Side-chain swaps in a nanobody designed against phage repressor protein CI

The target is phage repressor protein CI: MQKKEIRRLRLKEWFKDKTLPPKEKSYLSQLMSGRASFGEKAARRIEQTYGMPEGYLDAEYAEQPEVSPPHAGLTPNQLELLQIFSAFPEDEQRQIISELKQKKESMEDLIARWIAAQKCRRA

The starting nanobody, numbered sequentially along its chain, is: EVQLVESGGGLVQPGRSLTLSCAASGFTVSDYEMGWYRQAPGKQRELVAAIDDDYIDYADSVKGRFTISRDNAKNSIYLQMNSLRPEDTALYYCAADDDTEMKFYWGQGTQVTVSS

Predicted complex (target, then binder):
Amino acid sequence: MQKKEIRRLRLKEWFKDKTLPPKEKSYLSQLMSGRASFGEKAARRIEQTYGMPEGYLDAEYAEQPEVSPPHAGLTPNQLELLQIFSAFPEDEQRQIISELKQKKESMEDLIARWIAAQKCRRA
Amino acid sequence: EVQLVESGGGLVQPGRSLTLSCAASGFTVSDYEMGWYRQAPGKQRELVAAIDDDYIDYADSVKGRFTISRDNAKNSIYLQMNSLRPEDTALYYCAADDDTEMKFYWGQGTQVTVSS
């Protein structure tokens, strides 16, 4: 009973600033309201479906991702990038950002040169 | 077609016992979390007991008095209700959680009345 109440509260927290998917809205509402049992199979499937860390719904004292609710709209790759990036000290974080900016500029420049070369070949 | 049929309800005196049965068809009970729920007049439906491969769960108000069980050969679940009290009076429902279809299946319910 205590574990299922934890799941209910964690599910509410996850979706507090998010739109419920229309296909699953009724099912999620029943779980959040406590009108239906929030069992293990449902918990593991929902974690996987919505990109929660494994065991997120069962964590009573785990990290609170809703401290920063703007994870909404991020792709799985973007979320993984943020998790990896956050593990570095601040000075390493700044270096990584600089390297990514440089890589982006290099790729844009390469694409522009390739497009320019294509125009010369046709002419 | 999924069906859940409850039976075994009735009028009993406080302190007595009753066994509820739920026969399932259209699915295999071992594939789903199965549960007993109850709804007293004027109250919301509440979980009484749930059973799945990994666990059994009981509402605090029935722990030590009620026992949920599953018989896979009969495709059924049961609720053994001991030491019945007037507050256990309710319509008792069997339910199956089809997480894959994002849907719960409900029976019609069987009435349990504990008369002081």

Every structure and outcome here is a computational prediction, judged at the binding interface, and none is measured.

The first mutant makes the swaps D57->Q + F104->E in CDR2 and CDR3 of the starting nanobody, our initial reference. The model cannot place this reference reliably on the target, so the partners of D57 and F104 are unknown. Per the model, the pair probably impairs recognition of the target. The mutant has no dependable placement either, so contacts cannot explain the result, and the reference stands.

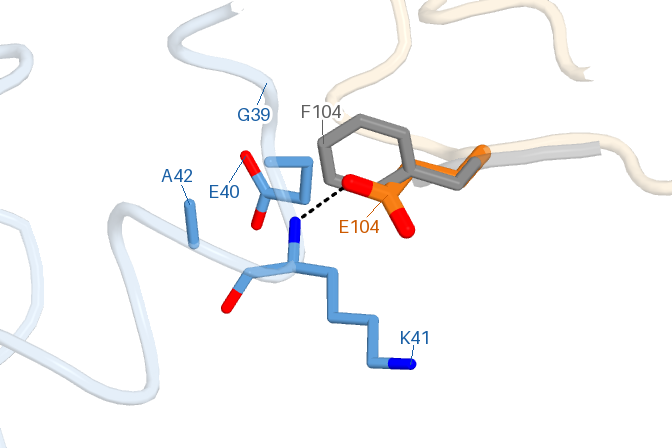
F104->E near target G39, E40, K41 and A42, with the old binder overlaid on the new pose, the old side chain gray, the new one orange and target residues blue. Here and below, any dashes link polar atoms that lie close in one sampled model; a bond that most other predictions lack is treated as absent in the text.

D99->T replaces an acidic CDR3 residue, whose contacts are likewise unknown, with a small neutral one. Our calculations indicate that it strongly favors complex formation. The nanobody now takes a defined position, with T99 lying against target K41 and A42. Threonine offers a methyl group and is cheaper to strip of water than aspartate, which may suit close packing against this helix. This mutant becomes the reference.

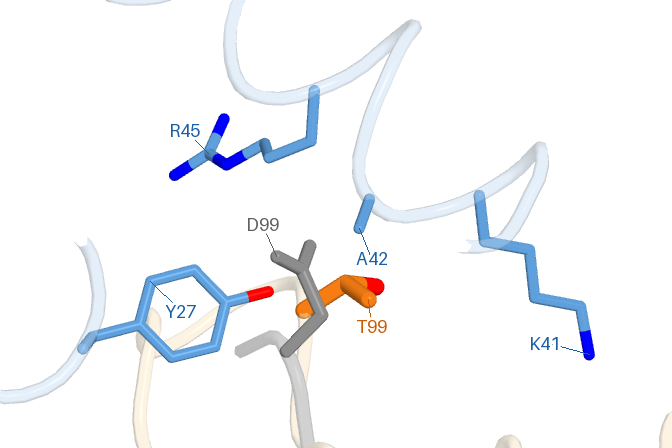
D99->T beside target Y27, K41, A42 and R45.

Y55->N + D57->F alters CDR2. Binder Y55 hydrogen-bonds to target S37 and the backbone of G39, while D57 forms a salt bridge with target K4. In this variant, predicted recognition of the target is better. N55 only grazes target E40, and F57 rests on target Q2 and K4. Binder E33 trades its bond to the target G39 backbone for a salt bridge with K4, T99 gains hydrogen bonds to target Y27 and R45, and binder Q44 lets go of target R35. The gain may come from this wider rearrangement, and neither swap can be credited alone. Both enter the reference.

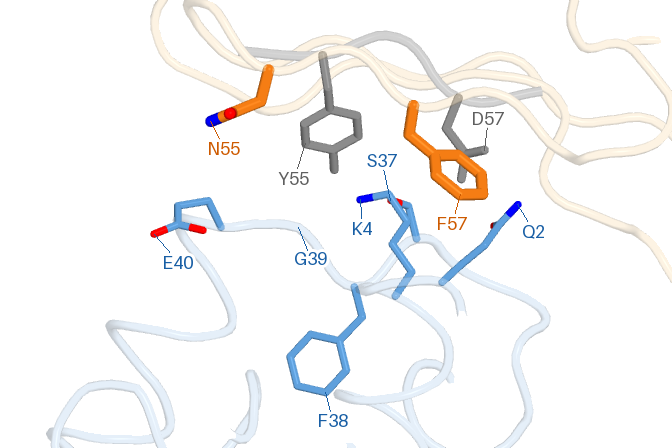
Y55->N + D57->F with target Q2, K4 and S37 through E40.

D31->R + D53->R reverses two charges near target K41, which hydrogen-bonds to the backbone of D31 in CDR1 and forms a salt bridge with D53 in CDR2. Following these swaps, the target is expected to be bound far more weakly than by the reference. No reliable complex emerges. Repulsion between the arginines and the lysine is a plausible cause, though the share of each swap is unknown.

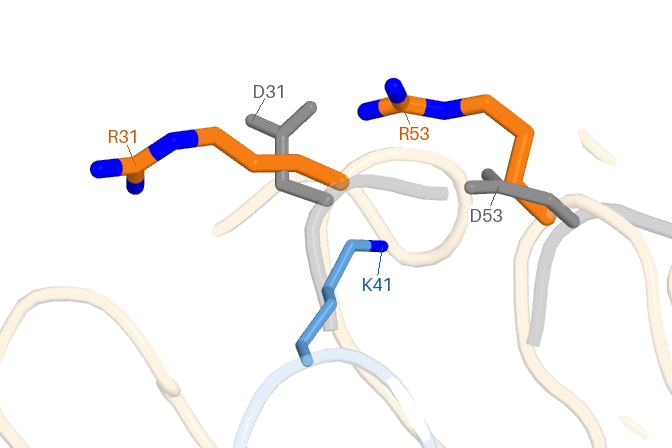
D31->R + D53->R near target K41, overlaid on the reference pose.

M102->P changes a CDR3 methionine that lies against target E24 and Y27. In the model, this variant looks like a much worse binder than the reference, and its position on the target becomes uncertain. Proline lacks methionine's reach and restricts the backbone, so it may both remove packing and distort the loop.

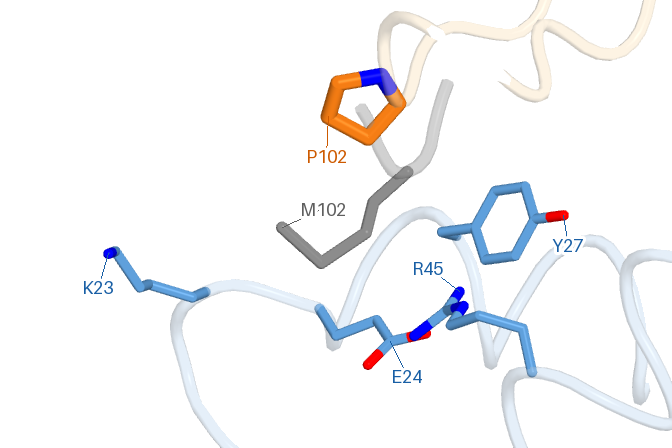
M102->P near target K23, E24, Y27 and R45, overlaid on the reference pose.

D97->A trims a CDR3 aspartate that touches target Y27 and hydrogen-bonds to it. The variant's predicted affinity for the target falls sharply, and the model finds no convincing way to dock it. Alanine has no side-chain oxygen to accept a bond from the tyrosine hydroxyl, which suggests that this polar contact helps anchor CDR3.

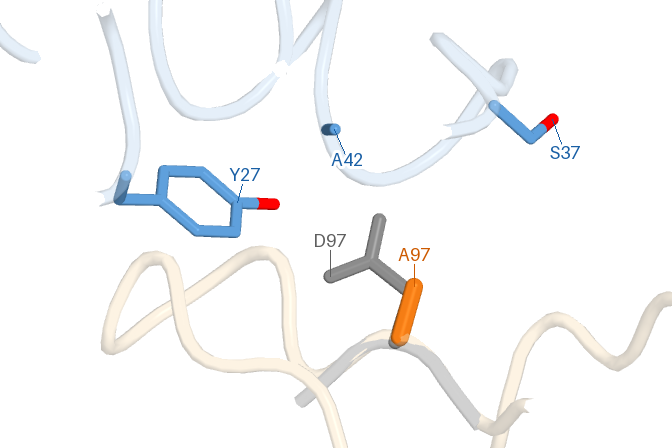
D97->A near target Y27, S37 and A42, overlaid on the reference pose.

M102->N + F104->I changes two hydrophobic CDR3 residues. M102 contacts target E24 and Y27, and F104 covers target Y27, L31 and A36. Per the model, the pair probably impairs recognition severely, leaving no trustworthy arrangement of the two proteins. A short amide and a branched aliphatic side chain may cover the surface around Y27 poorly, but either swap could account for the loss.

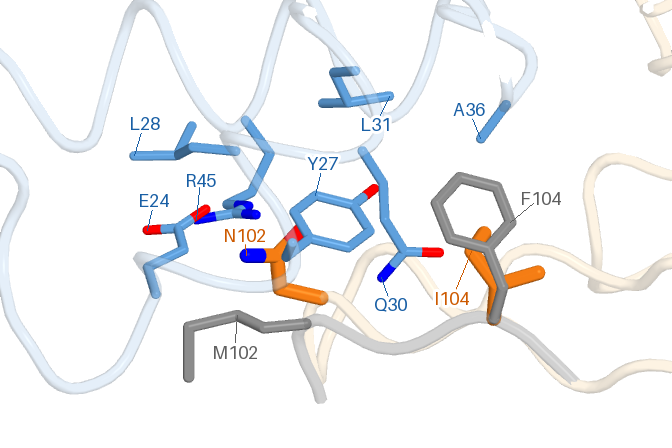
M102->N + F104->I near target E24, Y27, L31 and A36, overlaid on the reference pose.

D31->W + M102->L puts a large ring where the binder backbone meets target K41, and a branched side chain where methionine meets target E24 and Y27. Our calculations indicate that the pair strongly disfavors complex formation. The binding mode is unresolved. Leucine keeps the hydrophobic character of position 102, so its shape may be at fault, or the tryptophan may disturb CDR1.

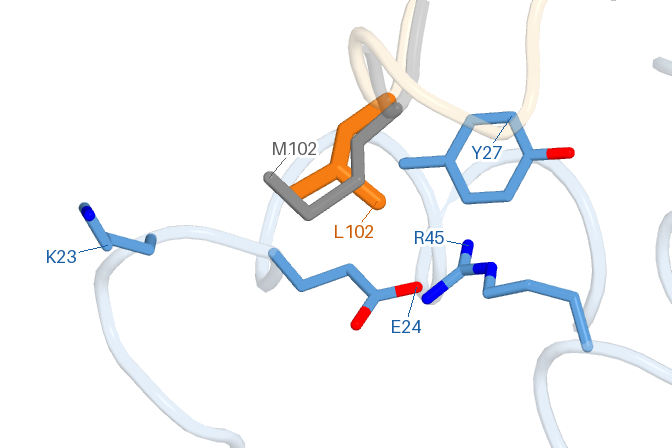
M102->L near target K23, E24, Y27 and R45, overlaid on the reference pose.

D52->F replaces a CDR2 aspartate that sits against target K41 and forms a salt bridge with it. In this variant, modelled recognition is far poorer, and the nanobody has no settled position. Phenylalanine removes the charge pairing and brings a bulky nonpolar ring to a polar site, and either effect could explain the drop.

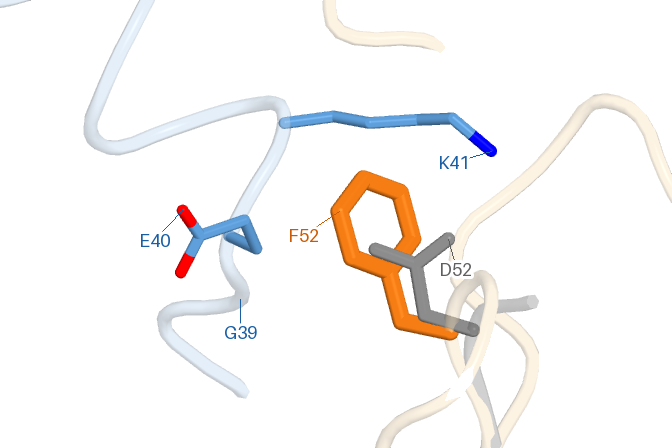
D52->F near target G39, E40 and K41, overlaid on the reference pose.

A50->Q + D52->Y enlarges two CDR2 residues. A50 lightly brushes target K4 and S37, and D52 pairs with target K41. Following these swaps, the target is predicted to be bound much less well than by the reference, with no credible docking. Tyrosine's hydroxyl probably cannot stand in for a carboxylate, in line with the phenylalanine result, although glutamine may also crowd the interface.

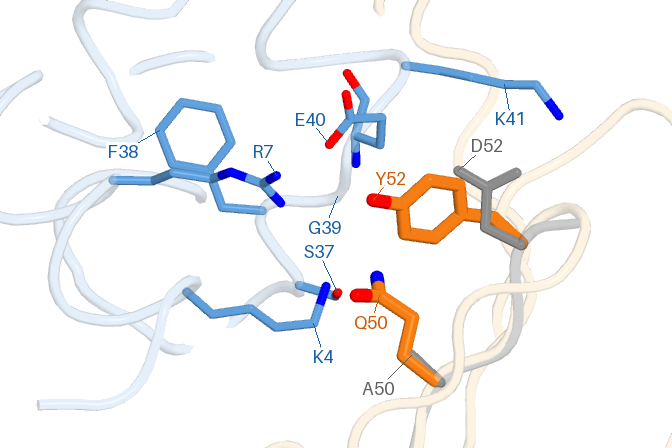
A50->Q + D52->Y near target K4, R7 and S37 through K41, overlaid on the reference pose.

F57->Y + K103->V adds a hydroxyl to the CDR2 ring resting on target Q2 and K4, and shortens a CDR3 residue that just reaches target Y27. In the model, this variant looks like a far worse binder than the reference and cannot be placed with confidence. The old contacts do not readily explain so large an effect.

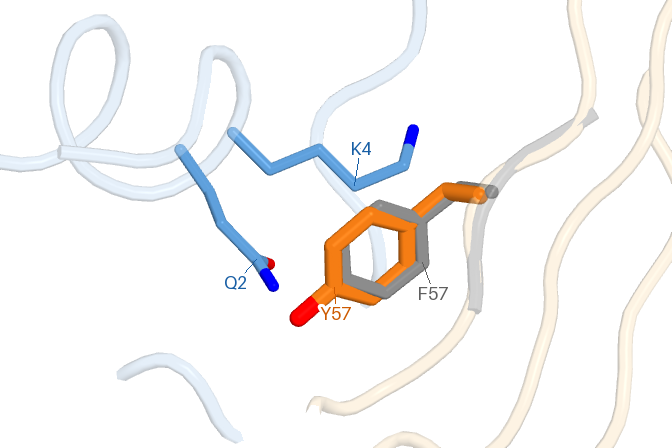
F57->Y near target Q2 and K4, overlaid on the reference pose.

D52->E + M102->Y lengthens the acid paired with target K41 and puts an aromatic ring in place of the methionine on target E24 and Y27. The variant's computed affinity for the target increases. E52 lies along target G39, E40 and K41, with hydrogen bonds to the backbone of the latter two in place of the salt bridge. Y102 spreads across target K23, E24, Y27 and R45, and binder E33 regains its bond to the target G39 backbone. Glutamate's extra carbon probably lets it reach exposed amide groups at the start of the helix, while tyrosine supplies a broader packing surface. Their contributions cannot be separated, and both enter the reference.

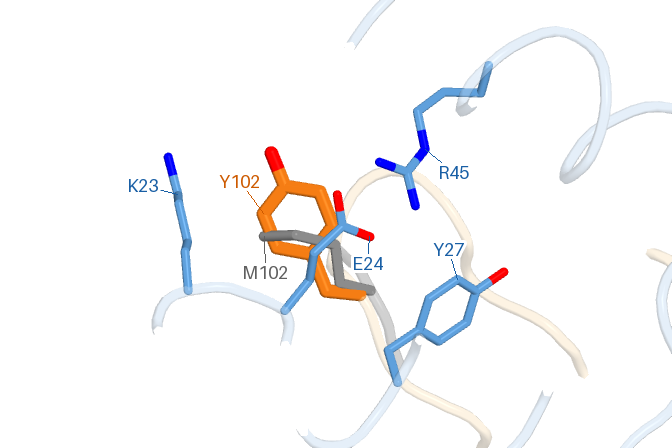
M102->Y among target K23, E24, Y27 and R45.

D53->Q + K103->I removes two charges from the new reference. D53 forms a salt bridge with target K41, and K103 makes only glancing contact with target Y27. Per the model, the pair probably weakens recognition greatly. Q53 finds no lasting partner, and I103 remains marginal. Binder E52 also stops packing against target K41, and T99 loses a hydrogen bond to target R45. The missing salt bridge is a likely cause, although an effect of position 103 on the shape of CDR3 remains possible.

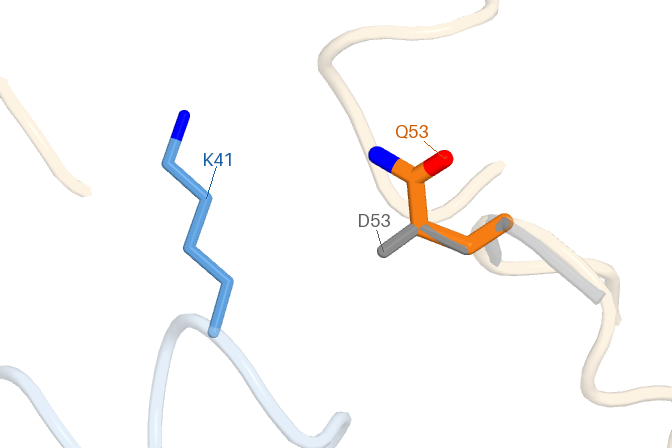
D53->Q beside target K41.

F57->D + D97->H returns aspartate to the position whose ring rests on target K4, and replaces the acid bonded to target Y27. Our calculations indicate that the pair heavily disfavors complex formation. D57 bonds to the backbone of target M1, and H97 keeps both the packing and the hydrogen bond with Y27. Binder Y102 gains bonds to target R45 and T49, but T99 loses hydrogen bonds to target Y27 and R45, along with its packing on R45. The larger histidine may unsettle nearby T99, and losing the ring at 57 may also matter. Preserving a residue's own contacts does not guarantee those of its neighbors.

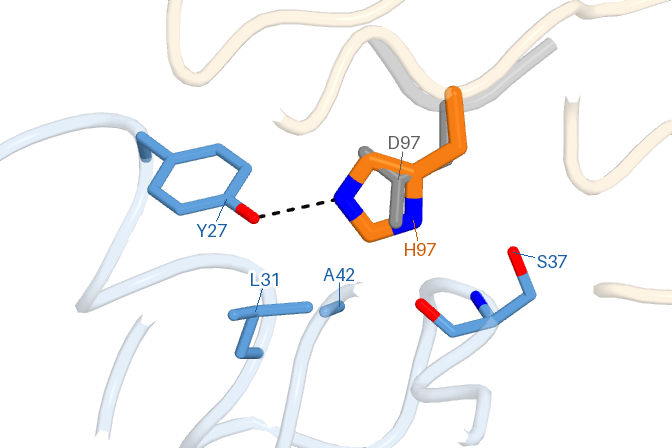
D97->H with target Y27, L31, S37 and A42.

E33->W + T99->V changes two well-connected residues. E33 in CDR1 forms a salt bridge with target K4 and hydrogen-bonds to target S37 and the G39 backbone. T99 bonds to target Y27 and R45 and fits against A42 and R45. In this variant, predicted recognition is much poorer, and no clear binding mode remains. Tryptophan cannot reproduce the carboxylate's bonds, and valine has threonine's shape without its hydroxyl, so lost polar contacts at either site could be responsible.

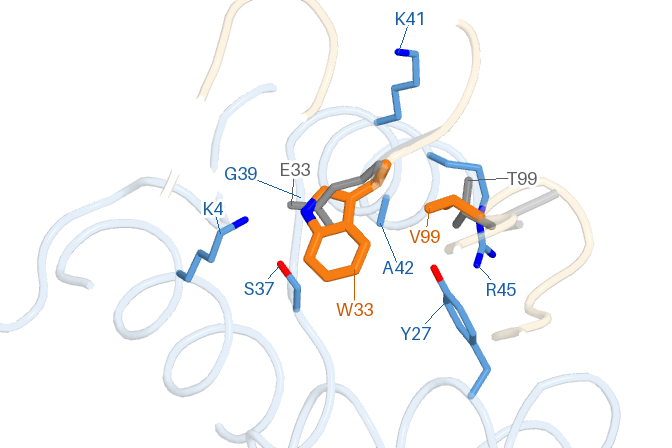
E33->W + T99->V near target K4, Y27, S37, G39, A42 and R45, overlaid on the reference pose.

D97->Q puts a longer, neutral amide in place of the aspartate bonded to target Y27. Following this swap, the target is expected to be bound far more weakly than by the reference. The predicted complex is too uncertain to assign contacts. Glutamine can form hydrogen bonds, so this result, together with those for alanine and histidine, suggests that the site needs aspartate's short reach, its charge, or both.

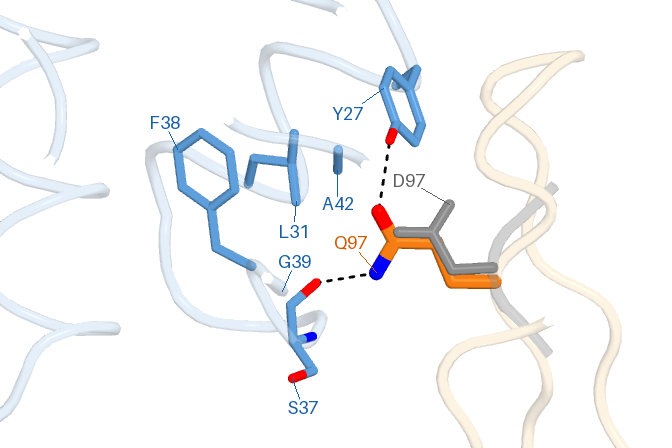
D97->Q with target Y27, L31, S37, F38, G39 and A42.

The best design of the series carries D52->E + Y55->N + D57->F + D99->T + M102->Y. It has a confidently modelled interface and is predicted to bind far better than the starting nanobody. Its sequence is: EVQLVESGGGLVQPGRSLTLSCAASGFTVSDYEMGWYRQAPGKQRELVAAIEDDNIFYADSVKGRFTISRDNAKNSIYLQMNSLRPEDTALYYCAADDTTEYKFYWGQGTQVTVSS

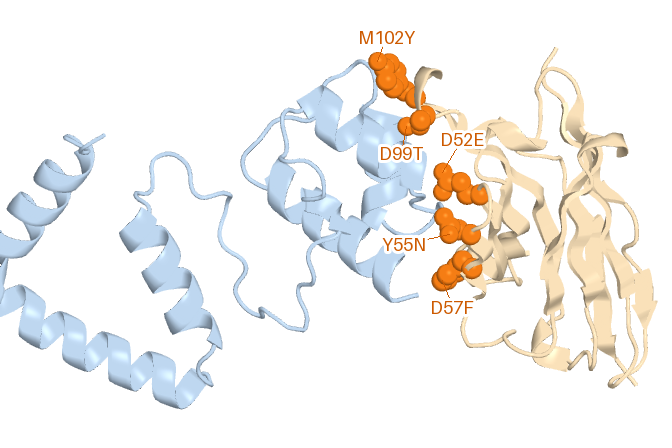
The whole final complex, with the target pale blue, the binder pale orange and the side chains that differ from the start as orange spheres.

The predictions favor a binder that meets target K4 and the stretch from S37 to K41 with acidic side chains. Glutamate at binder position 33 links target K4, S37 and G39, glutamate at 52 engages the backbone of target E40 and K41, and aspartate at 53 pairs with the charge of K41. Phenylalanine at 57, favored together with asparagine at 55, rests on target K4. The binder's framework adds Y37 against target A36 and S37, and L47 against target K4 and S37.

Around target Y27, the predictions favor short polar residues accompanied by aromatic ones. Aspartate at binder position 97 and threonine at 99 both hydrogen-bond to that tyrosine, and the threonine, the only swap to give a gain by itself, also engages target A42 and R45. Tyrosine at 102 and phenylalanine at 104 cover the surrounding surface. Single swaps argue against phenylalanine at 52, alanine or glutamine at 97, aspartate at 99 and proline at 102. Paired swaps warn, less specifically, against positive charge near target K41, removing the acids at 33 or 53, and replacing binder F57, K103 or F104.